The target is the Lon N-terminal domain of Lon protease 2 from Syntrophobacter fumaroxidans.

Target sequence: LRILPLRNMVLYPDLVLPLHVTRAGYRRLADEVYRENGLLAVVAQRNEEAEEASPADIYQVGTVGSIIKLLKQADGTYQIIVGASEKVRLRNISQAGDYLEAEVEAVPEDRSTSPEIEALALNLRMGFQKFVSLASLPLDLANFALNAERPMQLVYAVASHLALSVVERQSILEMPETKAALEHVTFYMTRQL

Starting minibinder: SEEEVEKLADYYADKFQENLGLTDSQKDRIEKDLEDYIRENPEEVAKNPSLSFFMLANIDKLEEIILEDNQ

Structure prediction before any mutation:
Amino acid sequence: LRILPLRNMVLYPDLVLPLHVTRAGYRRLADEVYRENGLLAVVAQRNEEAEEASPADIYQVGTVGSIIKLLKQADGTYQIIVGASEKVRLRNISQAGDYLEAEVEAVPEDRSTSPEIEALALNLRMGFQKFVSLASLPLDLANFALNAERPMQLVYAVASHLALSVVERQSILEMPETKAALEHVTFYMTRQL
Amino acid sequence: SEEEVEKLADYYADKFQENLGLTDSQKDRIEKDLEDYIRENPEEVAKNPSLSFFMLANIDKLEEIILEDNQ
């Protein structure tokens, strides 16, 4: 798959992310993927300042997605809308001209359940409702957390509304276990209050 | 309420601006469209107030705003 690095963002599974694409190599990548109705790997950069990512500049865990919409601006830059599906691990990253390519291995979502996981999820839902109010966010956002069916969906939804660094957002994506992810996001949410 | 409509629209217009690099003028225009969308679709918004939902529901209006400035 072709790799689209993100400087300041992490794309979580099952979400849509609007992106501004300025570098010519990444614009060509977007053109190719969009024309083919193909897939791409989306992954965060370790160094936000790098305009052109090398294999060492990117994280090894990202998401696979597709380009839902591609808009070309008069200045030659693109605005694209990427829809993510599943979490993946990159393998055998190589330079393919102006952008990177890799093989991807699906990273299955941990769907284990337990009374402890259900309690942590309930605590996070209740805490997010209070967080929305205390942080003076739009009250409708609390309904999003209530409508997340799976604990990992709740984790990603809450994380998307927190003020997190790229490193922190990436750490949530890389969490292998639902319990740890719930605890981690809850910690970040409480800290921000 | 009208206050909550404006607050939600501003919240997502800010996210559109940050992610897409919109000008302040473009952000103001999409914010007005988002307010109208929220007023016209209160049940759908209450059910699904996510960035993904708002982006997909308003993608054509956003495209129109961007293309108008390409002149």
């Amino acid at each position: 798959l072709r790799i689209l690095p993100l400087r300041n963002m992490v794309l979580y599974p099952d979400l849509v992310l609007p992106l501004h694409v300025t570098r010519a190599g990444y614009r060509r990548l977007a053109d190719e993927v969009y024309r083919e109705n193909g897939l791409l790997a989306v992954v965060a950069q370790r160094n936000e300042e790098a305009e052109e990512a090398s294999p060492a500049d990117i994280y090894q865990v990202g998401t696979v997605g597709s380009i839902i919409k591609l808009l070309k601006q008069a200045d030659g830059t693109y605005q694209i809308i990427v829809g993510a599906s599943e979490k993946v691990r990159l393998r055998n990253i190589s330079q393919a001209g102006d952008y990177l390519e890799a093989e991807v291995e699906a990273v299955p979502e941990d769907r284990s359940t337990s009374p402890e996981i259900e309690a942590l999820a309930l605590n996070l839902r209740m805490g997010f409702q209070k967080f929305v109010s205390l942080a003076s966010l739009p009250l409708d956002l609390a309904n999003f957390a209530l409508n997340a069916e799976r604990p990992m969906q709740l984790v990603y939804a809450v994380a998307s509304h927190l003020a997190l660094s790229v490193v922190e957002r990436q750490s949530i994506l890389e969490m292998p276990e639902t319990k740890a992810a719930l605890e981690h996001v809850t910690f970040y949410m409480t800290r921000q209050l | 309420s009208e206050e909550e409509v404006e607050k939600l629209a501003d919240y997502y217009a800010d996210k559109f601006q940050e992610n897409l690099g919109l000008t302040d003028s473009q952000k103001d225009r999409i914010e007005k469209d988002l307010e109208d969308y929220i007023r016209e679709n209160p049940e759908e918004v209450a059910k699904n107030p996510s960035l993904s939902f708002f982006m997909l529901a308003n993608i054509d209006k956003l495209e129109e705003i961007i293309l108008e400035d390409n002149q």

All structures and binding effects described here are computed rather than measured.

## Ile59 to Ser, Asn70 to Met

On the binder's fourth helix, Ile59 rests against target Lys69 and Ile81, while Asn70 hydrogen-bonds to the target backbone at Lys72 and Ala74. What happens if we change Ile59 to Ser and Asn70 to Met?

The candidate ranks lower, so the starting design remains the parent sequence. Ser59 no longer reaches target Ile81, and Met70 touches target Lys72 without the hydrogen bonds. Either loss could be responsible.

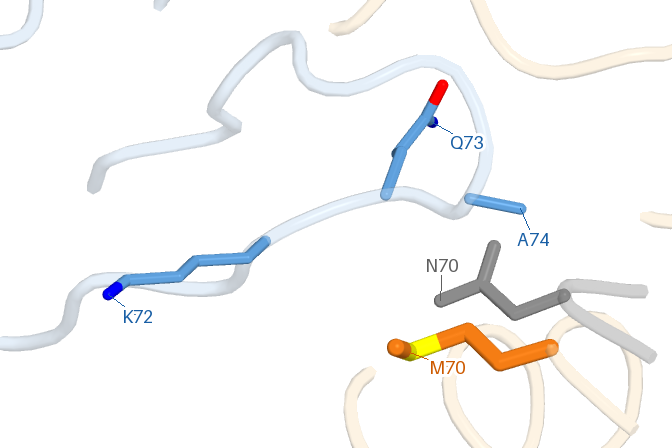
Asn70 to Met, with the old side chain in gray, the new in orange, and target Lys72, Gln73 and Ala74 in blue. In every panel, a dashed line is a polar contact in that particular model; a bond that most other predictions lack is treated as absent in the text.

## Met55 to Trp

Binder Met55, on the same helix, covers the nonpolar target strand residues Pro18 and Ile81. How does Met55 to Trp fare?

This substitution is expected to hurt. Trp55 touches target Val16, Leu17 and Pro18 but gives up Ile81, suggesting that its bulky, rigid ring fits this patch poorly.

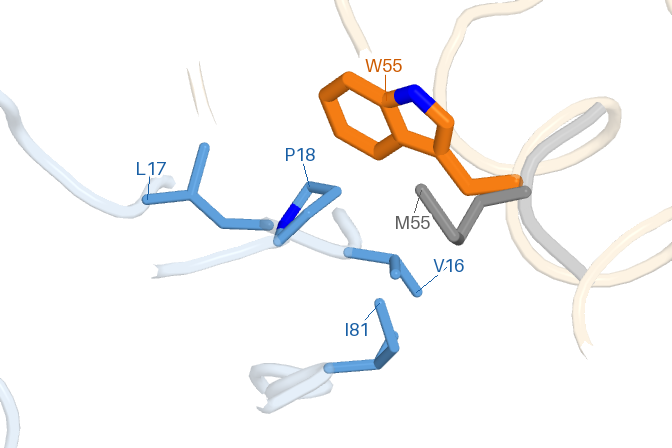
Met55 to Trp beside target Val16, Leu17, Pro18 and Ile81.

## Pro49 to Gly, Met55 to Val

Pro49, in a binder loop, leans on target Asp140 and Phe144, and Met55 still meets target Pro18 and Ile81. What about Pro49 to Gly with Met55 to Val?

The pair comes out ahead in the prediction and becomes the parent sequence. Val55 keeps both target partners and adds Val16, while Gly49 only grazes target Leu141 and Phe144. Compact valine may suit the nonpolar patch, or glycine may relax the loop; we cannot separate the two.

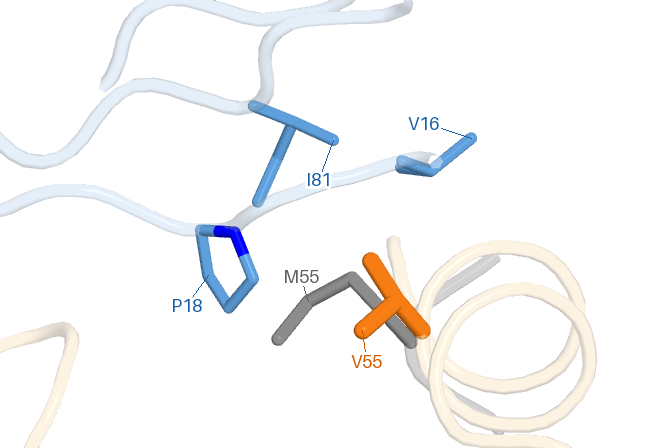
Met55 to Val with target Val16, Pro18 and Ile81.

## Glu4 to Trp, Asn70 to Tyr

Both ends of the binder hydrogen-bond to the target backbone: Glu4, in the first helix, to Leu139, and Asn70 to Lys72 and Ala74. Where do Glu4 to Trp and Asn70 to Tyr take us?

They give a poorer predicted binder. Trp4 bonds to target Asp140 instead, and Tyr70 merely lies against target Gln73 and Ala74. The rings apparently do not repay the lost backbone bonds.

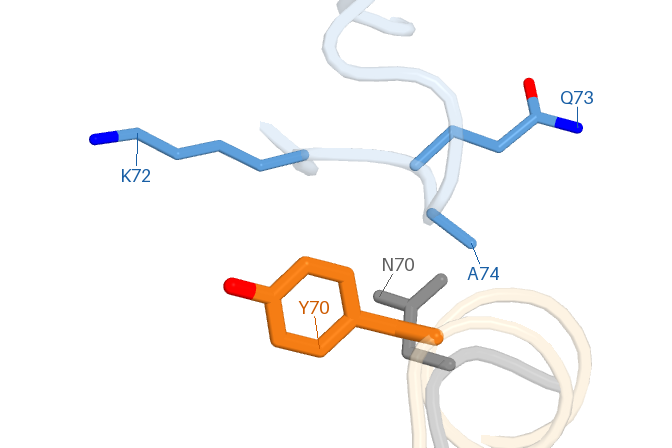
Asn70 to Tyr near target Lys72, Gln73 and Ala74.

## Glu4 to Val, Ile59 to Arg

Recall that binder Glu4 bonds to target Leu139, and binder Ile59 contacts target Lys69 and Ile81. What would you expect from Glu4 to Val and Ile59 to Arg?

This candidate ranks far lower. Its placement on the target is too uncertain to read contacts from. Plausibly, valine forfeits the hydrogen bond while arginine brings positive charge too near target Lys69.

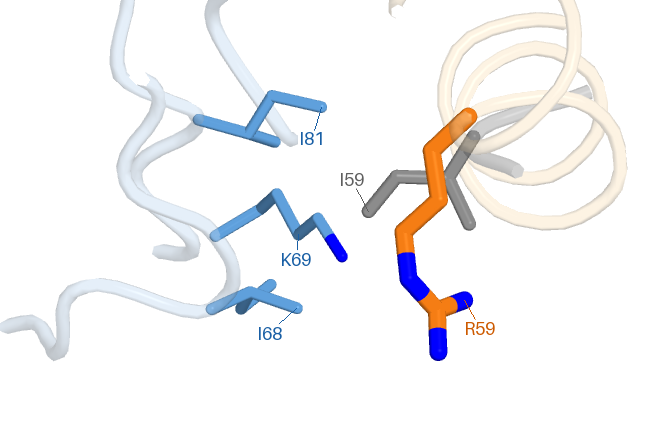
Ile59 to Arg with target Ile68, Lys69 and Ile81.

## Lys7 to Arg, Val45 to Tyr

Binder Lys7 follows a target loop, bonding to the Ser136 backbone and touching Leu137 and Pro138. Val45, in the binder's third helix, brushes target Asp140. How do Lys7 to Arg and Val45 to Tyr compare?

They come out behind in the prediction. Yet Arg7 bonds to the target backbone at both Ser136 and Leu137, and Tyr45 bonds to target Asp140. Binder Glu4 now sits near that same acid, but this recurs in candidates that hold their rank, so the contacts offer no clear explanation.

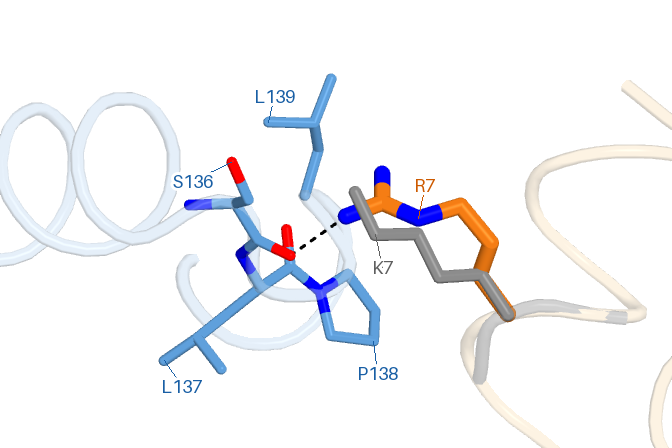
Lys7 to Arg along target Ser136, Leu137, Pro138 and Leu139.

## Ala46 to Glu, Gly49 to Ile

Binder Ala46 scarcely reaches target Asn143 and Asn147, and binder Gly49 skims target Leu141 and Phe144. What follows from Ala46 to Glu and Gly49 to Ile?

The ranking hardly moves, and the parent sequence stays. Glu46 touches target Asn143 and bonds through its backbone to target Asn147, while Ile49 meets target Asp140 and Leu141. Extra contact with this target helix seems to offer little.

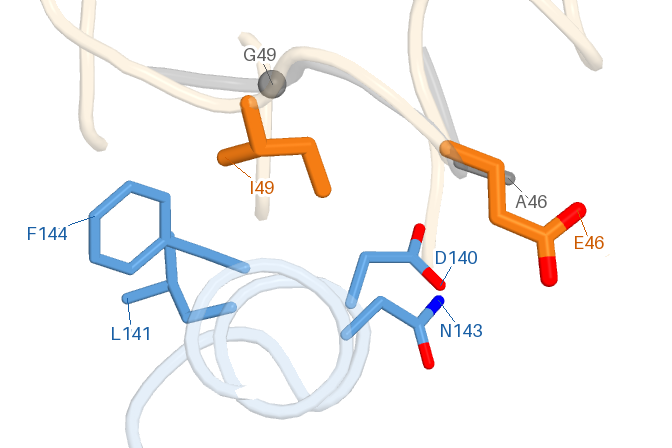
Ala46 to Glu and Gly49 to Ile opposite target Asp140, Leu141, Asn143 and Phe144.

## Lys7 to Leu, Leu20 to Tyr

In the binder's first helix, Lys7 bonds to target Ser136, and Leu20 nestles against target Pro18, Leu19 and Gln79. What if we change Lys7 to Leu and Leu20 to Tyr?

We get a much poorer predicted binder. Leu7 retains only target Pro138, Tyr20 trades target Leu19 for Ile81, and binder Asn19 loses its bond to the target Pro18 backbone. Lost hydrogen bonds, an oversized ring or both may be to blame.

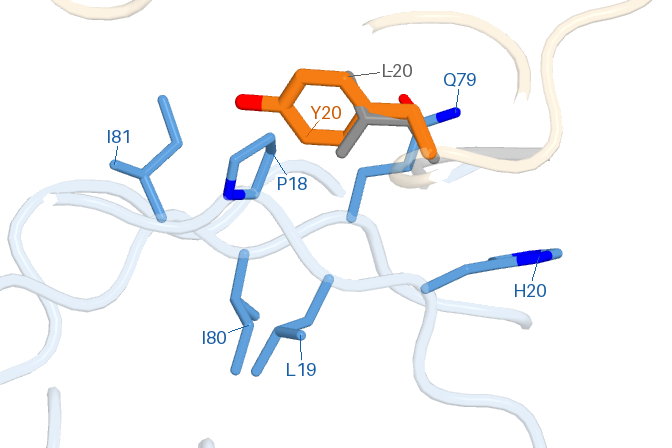
Leu20 to Tyr among target Pro18, Leu19, His20, Gln79, Ile80 and Ile81.

## Glu64 to Lys

Glu64, on the binder's fourth helix, makes no lasting target contact. What does reversing its charge, Glu64 to Lys, do?

The candidate ranks slightly higher and becomes the parent sequence. Lys64 has no steady partner on the target either, so contacts do not explain the gain. A shift in overall charge might.

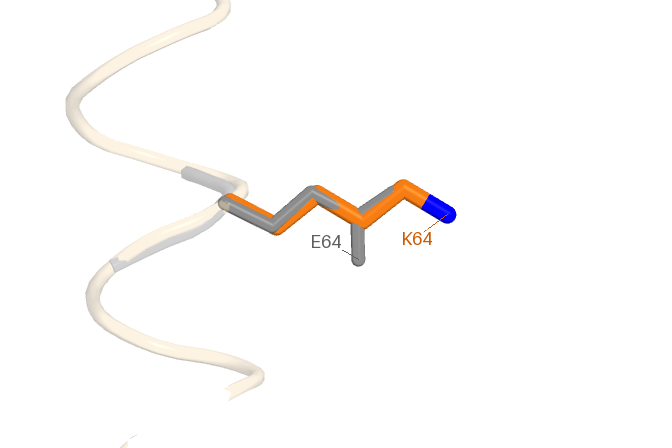
Glu64 to Lys, with no target residue close enough to draw.

## Glu31 to Arg, Asp33 to Glu

Glu31 and Asp33, on the binder's second helix, also lack steady target contacts. Do Glu31 to Arg and Asp33 to Glu matter?

The prediction is essentially level, and neither is kept. Neither new side chain engages the target, and added positive charge evidently does not help everywhere.

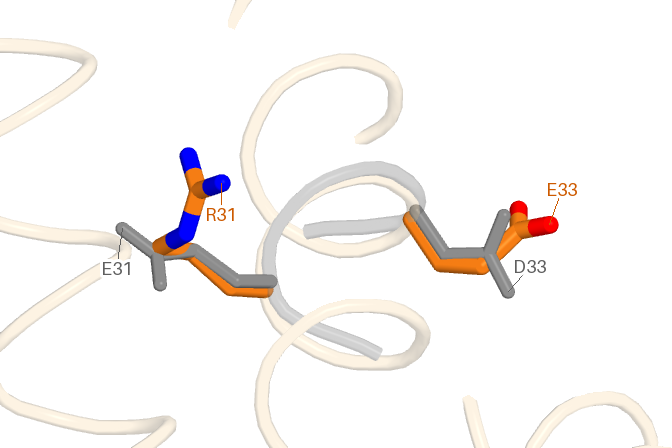
Glu31 to Arg and Asp33 to Glu, with no target residue near enough to show.

## Lys15 to Gln, Leu51 to Phe

Binder Lys15, in the first helix, just reaches target Ser160, and binder Leu51, in the fourth, lightly touches target Val16 and Pro18. How do Lys15 to Gln and Leu51 to Phe turn out?

Together they are expected to help, and both enter the parent sequence. Phe51 settles onto target Pro18, as does binder Phe16, and the binder's Leu20 backbone bonds to target His20. Gln15 only brushes target His161. Fuller nonpolar cover of Pro18 is a likely reason, though neither substitution is tested alone.

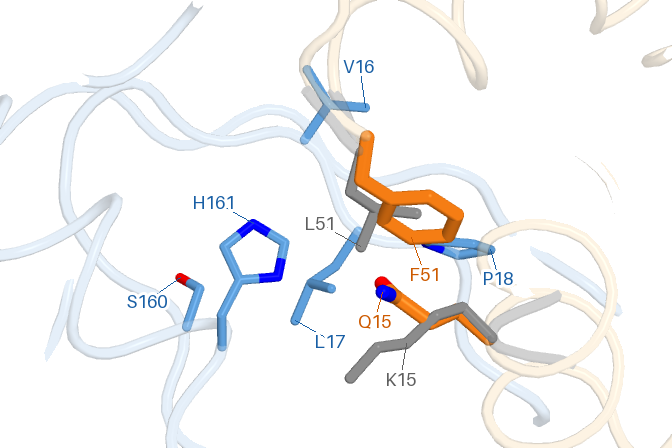
Leu51 to Phe and Lys15 to Gln with target Val16, Leu17, Pro18, Ser160 and His161.

## Asn19 to Gly, Leu62 to Ile

Binder Asn19 touches target Pro18, bonds to its backbone, and pairs backbone to backbone with target His20. Binder Leu62 grazes target Ile81. What comes of Asn19 to Gly and Leu62 to Ile?

The candidate roughly ties and is set aside. Gly19 loses Pro18 but keeps the His20 bond, which needs no side chain and may be the more useful link. Ile62 remains marginal to the interface.

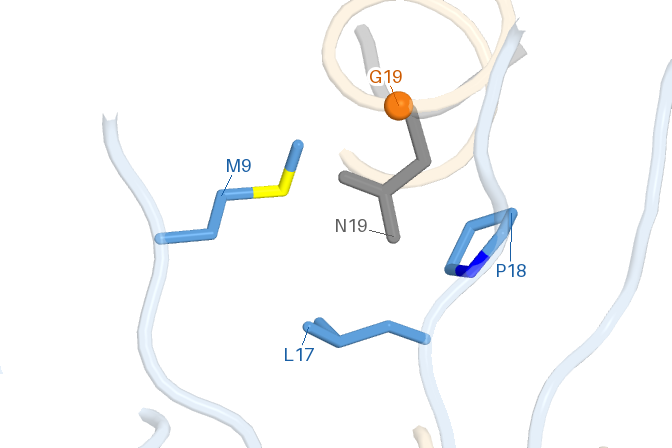
Asn19 to Gly near target Met9, Leu17 and Pro18.

## Asn19 to Gly, Asn48 to Arg

Binder Asn19 again starts out bonded to target Pro18 and His20, while Asn48, in the binder's third helix, has no regular target partner. What if Asn19 to Gly accompanies Asn48 to Arg?

The rank is about unchanged, and the parent sequence stands. The His20 bond survives, and Arg48 only skims target Phe144. Although binder Phe16 and Val55 slip off Pro18, the Asn19 side chain again appears dispensable.

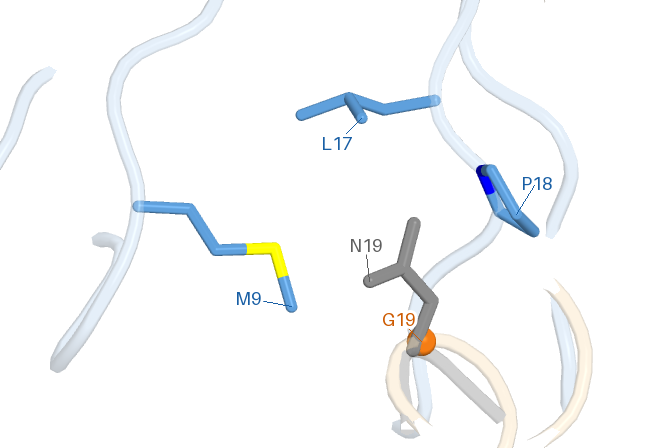
Asn19 to Gly in this candidate, with target Met9, Leu17 and Pro18.

## Asn58 to Met, Asp69 to Ser

Neither Asn58 nor Asp69, on the binder's fourth helix, consistently touches the target. What is your guess for Asn58 to Met with Asp69 to Ser?

The pair comes out slightly ahead in the prediction and is kept. Neither new residue makes steady contact, but binder Phe51 now also reaches target Leu17, so the effect may be indirect.

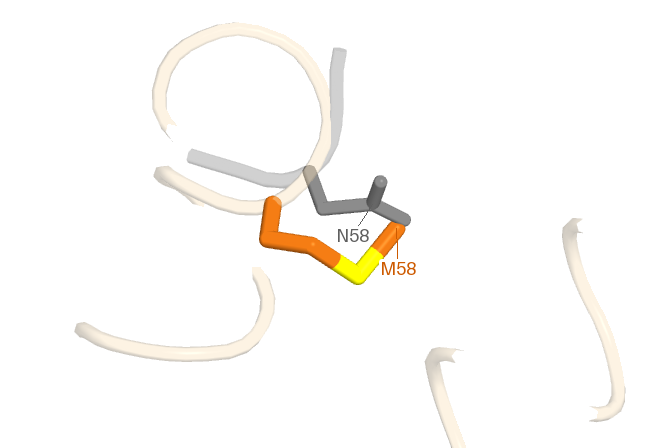
Asn58 to Met, with no target residue within drawing distance.

## What this target wants

That last candidate is the best overall, ranking far higher than the start with a confidently predicted interface. It carries Lys15 to Gln, Pro49 to Gly, Leu51 to Phe, Met55 to Val, Asn58 to Met, Glu64 to Lys and Asp69 to Ser.

Final sequence: SEEEVEKLADYYADQFQENLGLTDSQKDRIEKDLEDYIRENPEEVAKNGSFSFFVLAMIDKLEKIILESNQ

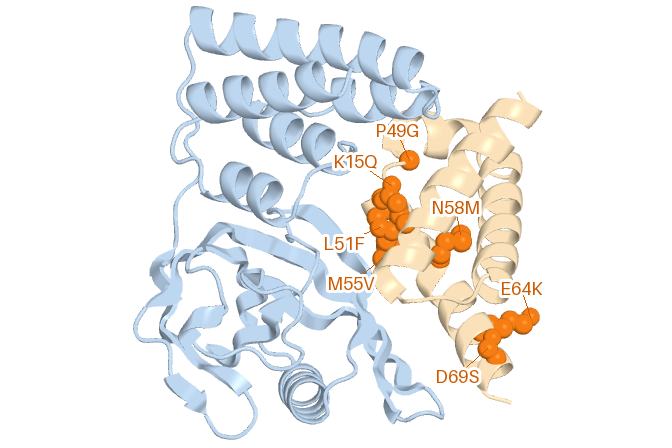
The final complex, with the target pale blue, the binder pale orange and substituted side chains as orange spheres.

The predictions favor well-fitted nonpolar cover of the target's strands around Val16, Pro18 and Ile81. On the binder, that means aromatic residues at 16 and 51, compact valine at 55, and aliphatic residues at 20, 56 and 59. At a second patch, binder Tyr11 lies against target Leu137, Pro138 and Leu141 and bonds to His161, though it is never varied.

Around this cover, the favored designs keep polar binder side chains: Glu4, Lys7 and Ser52 bond to the target backbone, Glu63 forms a salt bridge with target Lys69, and Asn70 touches target Gln73 and Ala74, although its starting hydrogen bonds are absent from the final model.

The predictions argue against tryptophan at binder position 55. Less certainly, since these substitutions come in pairs, they also disfavor tyrosine at 20 or 45, serine or arginine at 59, and the tested replacements of Glu4, Lys7 and Asn70.